Fitting a nanobody to a Bacillaceae PRD domain-containing protein

How do you grip a surface that is partly greasy and partly polar? Our target, a PRD domain-containing protein from Bacillaceae, offers a site built from helices and loops, where leucine, isoleucine and phenylalanine lie among glutamates, histidines and amides. Covering hydrocarbon is generally favorable, but taking water away from a polar neighbor has a price unless the binder supplies a new partner.

Here is the target sequence: MIAEEIRKVIENSSDSSTCEKIILEVKELLKQANIQMTDAQWLSLVSHLSGMVYRSTHKKLIDPIDKELFNEVSSDSIKLAEKVCNLFNDLHEDEKYLLSIHFESARLKN

And here is our starting nanobody: EVQLVESGGGLVQPGGSLRLSCAASGFFFLGANMSWVRQAPGKGLEWVATIRSITGKTDYVDSVKGRFTISRDNAKKSLYLQMNSLRAEDTAVYYCAKLDEDDPNKFSRGQGTLVTVSS

This is the structural model for those sequences.
Amino acid sequence: MIAEEIRKVIENSSDSSTCEKIILEVKELLKQANIQMTDAQWLSLVSHLSGMVYRSTHKKLIDPIDKELFNEVSSDSIKLAEKVCNLFNDLHEDEKYLLSIHFESARLKN
Amino acid sequence: EVQLVESGGGLVQPGGSLRLSCAASGFFFLGANMSWVRQAPGKGLEWVATIRSITGKTDYVDSVKGRFTISRDNAKKSLYLQMNSLRAEDTAVYYCAKLDEDDPNKFSRGQGTLVTVSS
Repeated sequence: MIAEEIRKVIENSSDSSTCEKIILEVKELLKQANIQMTDAQWLSLVSHLSGMVYRSTHKKLIDPIDKELFNEVSSDSIKLAEKVCNLFNDLHEDEKYLLSIHFESARLKN
Repeated sequence: EVQLVESGGGLVQPGGSLRLSCAASGFFFLGANMSWVRQAPGKGLEWVATIRSITGKTDYVDSVKGRFTISRDNAKKSLYLQMNSLRAEDTAVYYCAKLDEDDPNKFSRGQGTLVTVSS
């Protein structure tokens, strides 16, 4: 069940309370943006958010990314990812690009 | 539309190595989870390895662990399978597969590339 899988991600997070709060806020942002996700897409995003909680909490910065790979990603997807990243402290600025893949995939339905 | 073109197959002796390539187009490659699957003569499809988008996490069927390495090049929209210490049981047609985000039981694949491991 997807609900059980989500609960396991929250329980296994480095900060379960923060992880759950962020998941709920992102769910509301998706609703406001009229973005639909399948259960598989949602679980993938939730797992990524849990990873961001870990990196934020432990100040573990990702390596810089090749931003040119993201030229085909819509500005709306990147802007939404930036809003989500702003819910965290101590993230690399490039986190929004990695996160934007989830939103772009949901909009494209590839 | 999704296009996947496998290459690099051939005849190789046991213990040998091959590197398979897959050129992808017609979809958002950066966001796709990609797999190799294979079909031995007279057998069904067998999952071999998966590499996830974003995280790059890899998983392998037990029979190939330590011998095969899946990788991707997002800039070239390409998927690879490095196969080392090949065995006769690795003989199969190998397919590059794009996993369906909506239905975990669906995937797109190319025409495949034949690997024959024989002395």

The structures and binding effects we discuss all come from computation, with nothing measured. Residues are numbered sequentially along each chain, not by an antibody scheme.

At the start, the binder's CDR1 loop sets Phe28 against target Glu72, Val73, Ile101, Glu104, Ser105 and Leu108, and Leu30 against target Phe70 and Ile101. In CDR2, Ile54 meets target Ile101 and His102, while framework Asn74 rests on target Leu69. In CDR3, Glu101 hydrogen-bonds to target Gln41, and Asp102 lies against target Thr38. This design is our first running best. Each round makes substitutions in the running best and is judged against it.

1. We begin with Phe28Tyr and Gly31Lys in CDR1, plus Lys98Gln and Glu101Asp in CDR3. The variant ranks far worse. It cannot be placed reliably on the target, so we have only the old contacts to reason from. Tyrosine adds a hydroxyl to a closely surrounded ring, and lysine adds a long, charged chain where glycine grazed target Ile101 and Ser105. Either could disturb the fit, but we cannot assign blame. We keep the starting design.

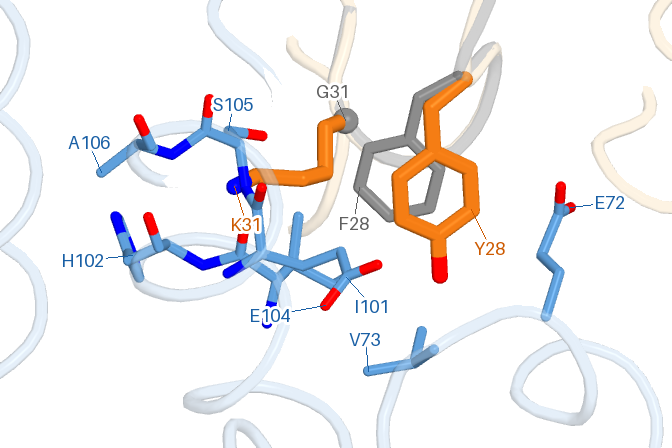
Phe28Tyr and Gly31Lys are overlaid on the earlier pose, with old side chains gray, new ones orange, and target residues, including Val73, Ile101 and Ser105, blue. Only one of the repeated predictions is pictured each time, with dashes for its possible hydrogen bonds; the description keeps to bonds found in a majority of the models.

2. With Ser53Ala in CDR2 and Glu101Met in CDR3, predicted binding is essentially unchanged. Binder position 53 makes no lasting contact in either form. Methionine gives up the hydrogen bond to target Gln41 and leans against that residue instead, which suggests the bond is replaceable. Neither substitution is carried forward.

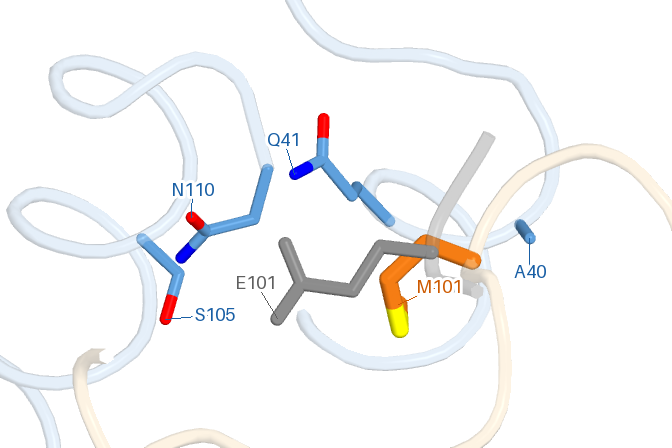
Glu101Met is shown with target Ala40, Gln41, Ser105 and Asn110.

3. Next come Ser53Ala, Thr55Ser and Lys57Ile in CDR2, with Glu101Leu in CDR3. Together they are predicted to boost binding. None of these CDR2 positions holds a contact with the target, before or after. Leucine trades the hydrogen bond to target Gln41 for contact with target Asn110, and binder Leu30 loses its contact with target Ile101. These shifts do not readily explain the gain, and no single substitution can claim it. All four enter the running best.

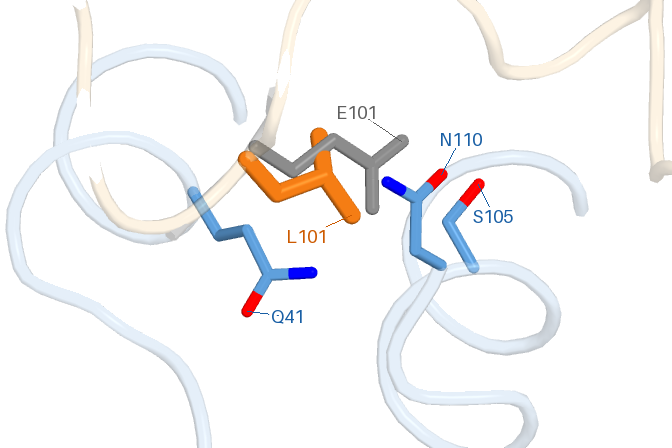
Glu101Leu appears beside target Gln41, Ser105 and Asn110.

4. Asp102Leu, alone in CDR3, is predicted to diminish binding. In the running best this aspartate only brushes target Thr38, and leucine does the same, so the contacts offer no explanation. Perhaps a hydrocarbon side chain is poorly suited to a spot with so little target surface to cover. Aspartate stays.

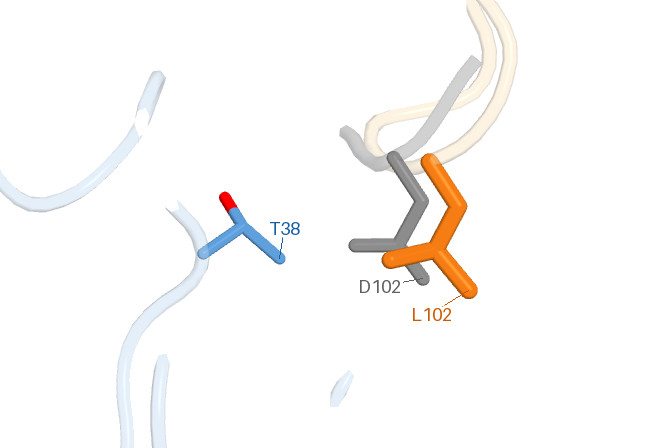
Asp102Leu is drawn next to target Thr38.

5. Now take Leu101Asp in CDR3. This variant is predicted to bind more tightly. Leucine's contact with target Asn110 gives way to a hydrogen bond with target Gln41, whose amide is a natural donor for a carboxylate. In this design the neighboring binder Asp102 also settles against target Thr38 and hydrogen-bonds to it, so the gain may reflect how the whole loop sits. This becomes the running best.

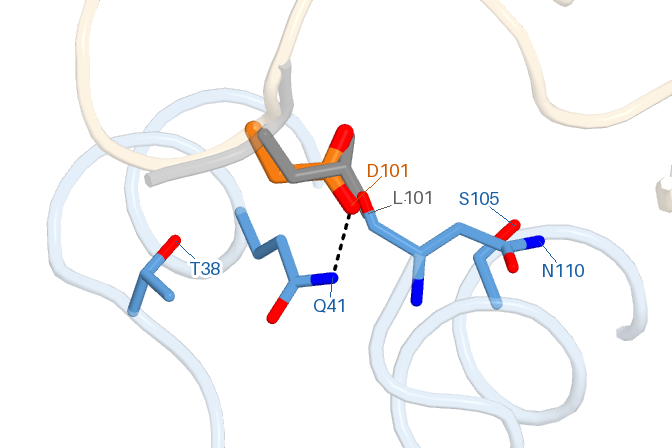
Leu101Asp is shown among target Thr38, Gln41, Ser105 and Asn110.

6. Gly31His, in CDR1, is predicted to be severely damaging. Glycine lies just within reach of target Ile101 and Ser105, and with histidine no dependable complex emerges. Because this substitution comes alone, the loss belongs to it. There may be no room for a ring so near the target helix, or the loop may need a backbone shape that glycine adopts most easily. We keep glycine.

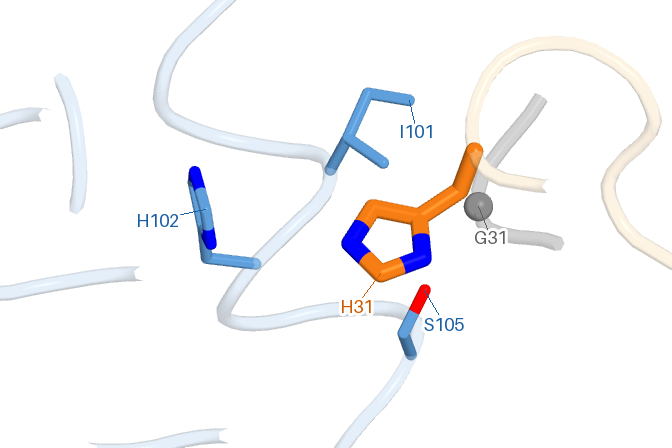
Gly31His appears with target Ile101, His102 and Ser105.

7. This round combines Phe28Met in CDR1, Ile54Glu in CDR2, and Asp101Trp and Asp102Glu in CDR3. Predicted binding is greatly reduced, and the new contacts are too uncertain to read. The binder loses an aromatic ring, puts a charge where isoleucine covered target Ile101 and His102, and alters the residues bonded to target Gln41 and Thr38. Any of these could matter. The running best stands.

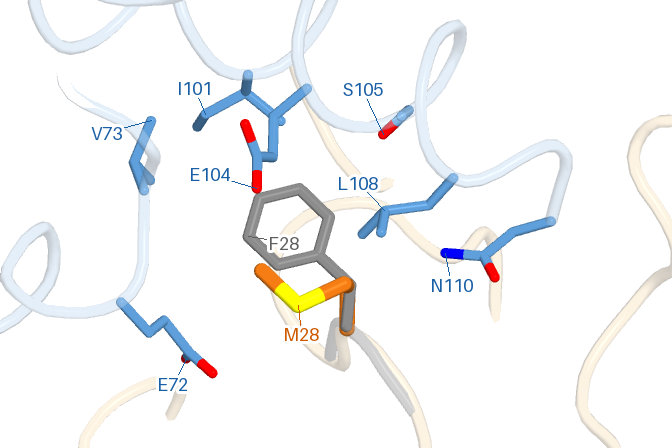
Phe28Met is laid onto the earlier pose, amid target Glu72, Val73, Ile101 and Leu108.

8. Arg52Asn, Ile54Val and Ile57Asp in CDR2 arrive with Asp101Glu in CDR3, and the variant is predicted to bind more weakly. Binder positions 52 and 57 have no stable target partner either way. Valine still meets target Ile101 and His102, though with one carbon fewer to offer. Glutamate loses the hydrogen bond and only skims target Thr38, Ala40, Gln41 and Lys109. We cannot separate these effects here, and we keep none of the substitutions.

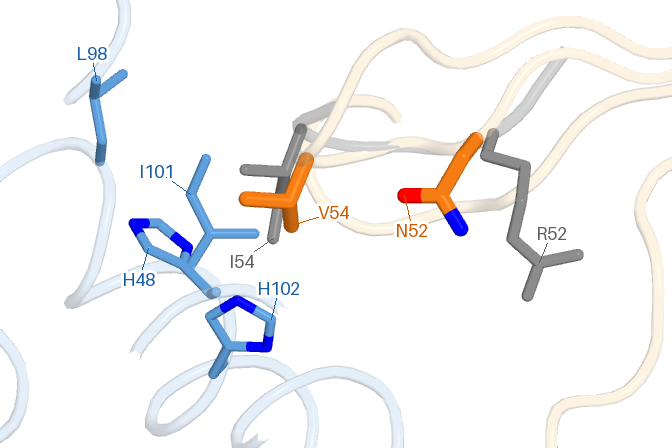
Ile54Val and Arg52Asn are shown with target His48, Leu98, Ile101 and His102.

9. Consider Phe28Tyr and Leu30Val in CDR1, Ile54Val in CDR2 and Asp101Pro in CDR3. The set is predicted to diminish binding sharply, leaving no trustworthy arrangement of the two proteins. The valines shorten side chains that reached target Phe70, Ile101 and His102, and proline cannot reproduce aspartate's bond to target Gln41. Tyrosine at binder position 28 again accompanies a large loss, but again in company. The variant is dropped.

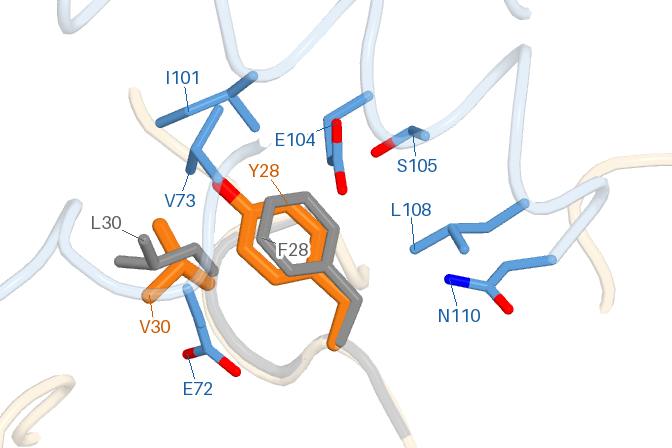
Phe28Tyr and Leu30Val are superimposed on the earlier pose, with target Glu72, Val73, Ile101 and Leu108.

10. Asp101Glu, by itself in CDR3, is predicted to be tolerated, ranking about level with the running best. The longer acid loses the hydrogen bond and makes only glancing contact with target Ala40, Gln41 and Lys109. So that bond looks dispensable, and the loss in round 8 more likely involves its CDR2 substitutions. Aspartate remains.

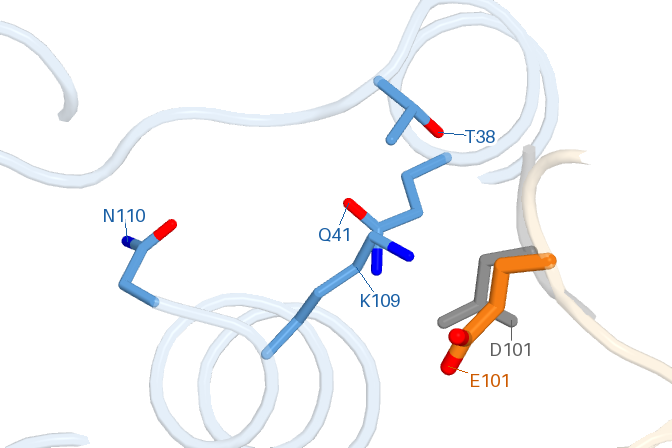
Asp101Glu is drawn with target Thr38, Gln41, Lys109 and Asn110.

11. Asn33His in CDR1 joins Arg52Asn and Ile54Val in CDR2 and Asp101Glu in CDR3. This design ranks worse. Binder positions 33 and 52 form no persistent contacts before or after, and glutamate again swaps a hydrogen bond for light touches. Valine keeps target Ile101 but loses target His102. Reduced hydrophobic coverage would fit rounds 8 and 9 too, although Ile54Val never appears alone, and Arg52Asn is also shared with round 8. The running best holds.

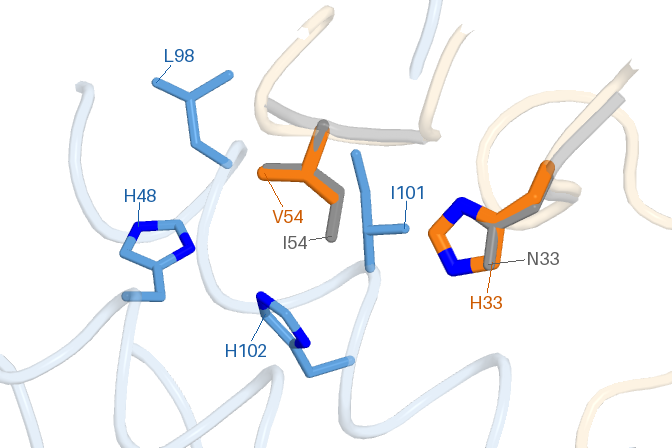
Ile54Val and Asn33His appear with target His48, Leu98, Ile101 and His102.

12. With Asp101Gln in CDR3, predicted binding is about the same. Unlike aspartate, glutamine can donate hydrogen bonds through its side chain. It leaves target Gln41, bonds to the backbone of target Ser105 and Asn110, and rests against the latter. Why no gain? Possibly the new bonds only repay what is lost with the old partner and with water. We stay with aspartate.

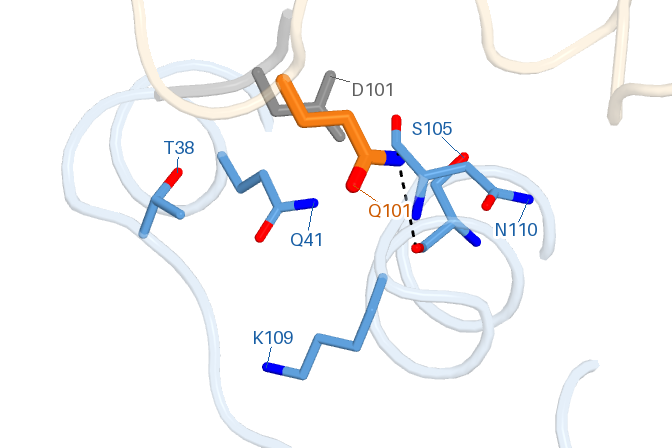
Asp101Gln is shown among target Thr38, Gln41, Ser105, Lys109 and Asn110.

13. Leu99Pro and Asp101Leu, both in CDR3, are together predicted to be advantageous. In place of aspartate's hydrogen bond, leucine lies against target Thr38, Gln41, Lys109 and Asn110. Binder Phe28 now touches target Asn110 and hydrogen-bonds to it through its own backbone, while binder Lys98 bonds to that asparagine's backbone. Binder Asp102 loses its close contact with target Thr38. Notice that this variant differs only by Leu99Pro from the round 3 design, which round 5 overtook. Binder position 99 has no sustained target contact in either form, so proline presumably helps indirectly, by restricting the loop's shape. Both substitutions enter the running best.

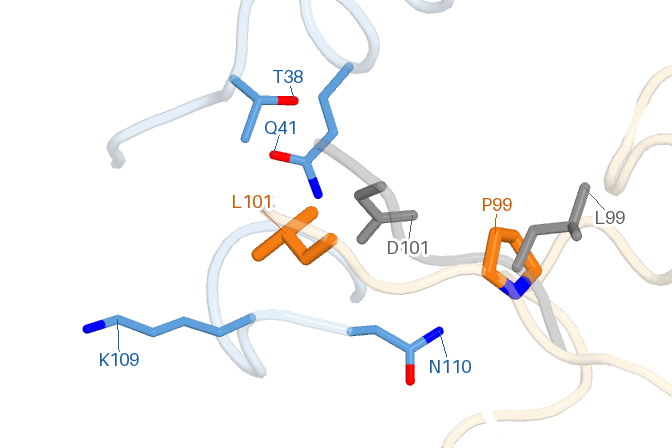
Asp101Leu and Leu99Pro are drawn with target Thr38, Gln41, Lys109 and Asn110.

14. In CDR1, Phe27Gln with Gly31Asn is predicted to bind far more weakly, and the variant has no reliable placement. In the running best, binder Phe27 merely grazes target Asn110, whereas the backbone of Gly31 now hydrogen-bonds to target Ser105. That close approach, along with round 6, makes the glycine substitution the likelier cause, though Phe27 might support the loop. Neither is kept.

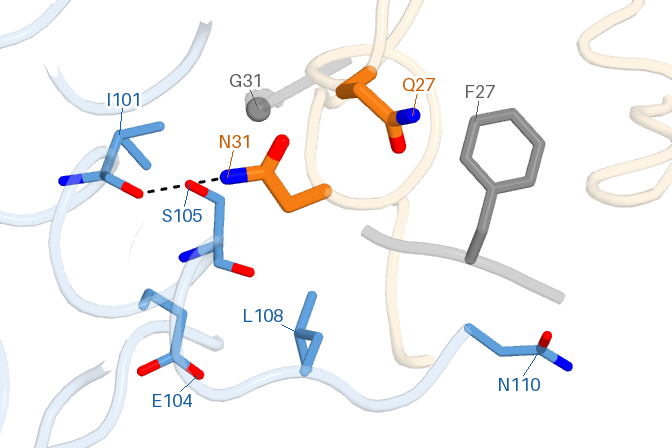
Gly31Asn and Phe27Gln appear with target Ile101, Glu104, Ser105, Leu108 and Asn110.

15. Pair Gly31Ala in CDR1 with Ile54Phe in CDR2, and predicted binding is steeply reduced. We get no credible complex to inspect. Even a methyl group might disturb the binder's backbone bond to target Ser105, or a phenyl ring might be too bulky for isoleucine's place against target Ile101 and His102. This round cannot tell us which, and both original residues stay.

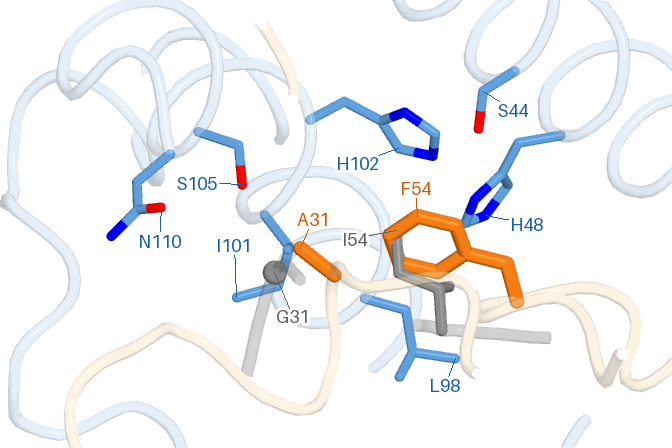
Ile54Phe and Gly31Ala are shown with target His48, Leu98, Ile101, His102 and Ser105.

16. Phe28Arg, alone in CDR1, ranks far worse. Phenylalanine nestles among target Val73, Ile101, Leu108 and their polar neighbors, while the arginine variant finds no well-defined position. You might expect target Glu72 and Glu104 to welcome a positive charge, but any such attraction apparently cannot replace a flat, nonpolar ring among hydrocarbon side chains. Phenylalanine is retained.

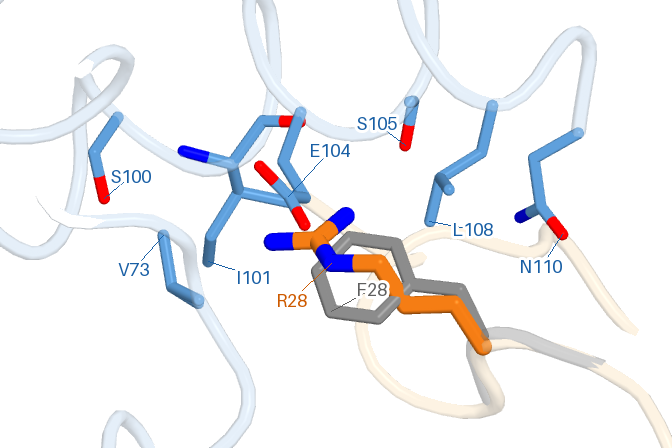
Phe28Arg is overlaid on the earlier pose, with target Val73, Ile101, Glu104 and Leu108.

17. Phe28Glu and Leu30Asp in CDR1, with Ile54Phe in CDR2 and Leu101Phe in CDR3, are predicted to be highly damaging. The bound geometry is unresolved, so we reason from the old contacts. One acid replaces the ring beside target Glu72 and Glu104, inviting repulsion, and the other replaces the leucine covering target Phe70 and Ile101. The new rings may also crowd their sites. The causes remain entangled, and the running best is unchanged.

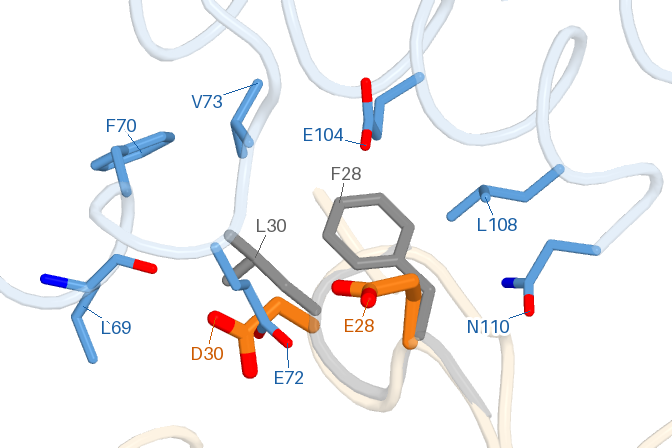
Phe28Glu and Leu30Asp are laid onto the earlier pose, with target Leu69, Phe70, Glu72, Val73 and Glu104.

The best design overall is the one from round 13. It carries Ser53Ala, Thr55Ser, Lys57Ile, Leu99Pro and Glu101Leu, ranks far better than the start, and has a confidently predicted interface.

Its sequence is: EVQLVESGGGLVQPGGSLRLSCAASGFFFLGANMSWVRQAPGKGLEWVATIRAISGITDYVDSVKGRFTISRDNAKKSLYLQMNSLRAEDTAVYYCAKPDLDDPNKFSRGQGTLVTVSS

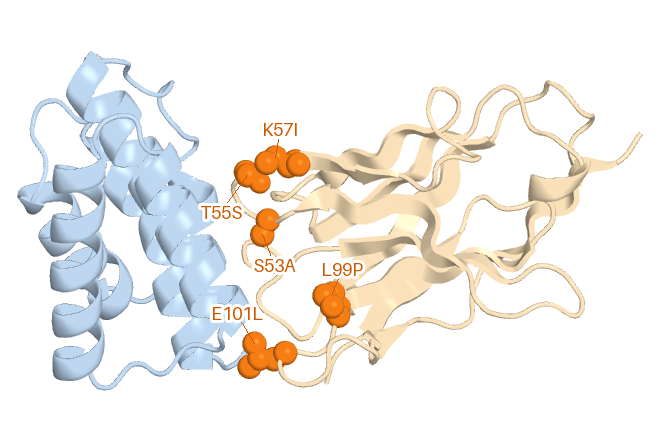
The whole final complex shows the target in pale blue and the binder in pale orange, with side chains that differ from the start as orange spheres.

So what does this target want? The predictions favor a hydrophobic center supplied by CDR1 and CDR2: Phe28 among target Val73, Ile101 and Leu108, Leu30 on target Phe70 and Ile101, and Ile54 on target Ile101 and His102. Beside them, binder Gly31 brings its backbone up to target Ser105. The evidence is firmest for Phe28 and Gly31, each tested alone, since Leu30 and Ile54 change only in combinations.

Around that center, binder Asn74 touches target Leu69, binder Lys77 forms a salt bridge with target Glu72, and binder Lys98 bonds to the backbone of target Asn110. Binder position 101 accepts varied chemistry: aspartate, glutamate and glutamine rank alike alongside Leu99, while leucine paired with Pro99 ranks best.

The predictions argue against adding a side chain at binder position 31, replacing the phenyl ring at 28, or exchanging Asp102 for leucine. More tentatively, they disfavor charges or changes of size at binder positions 30 and 54. They favor preserving the snug, nonpolar center and seeking gains around it, including at loop residues with no lasting target contact of their own.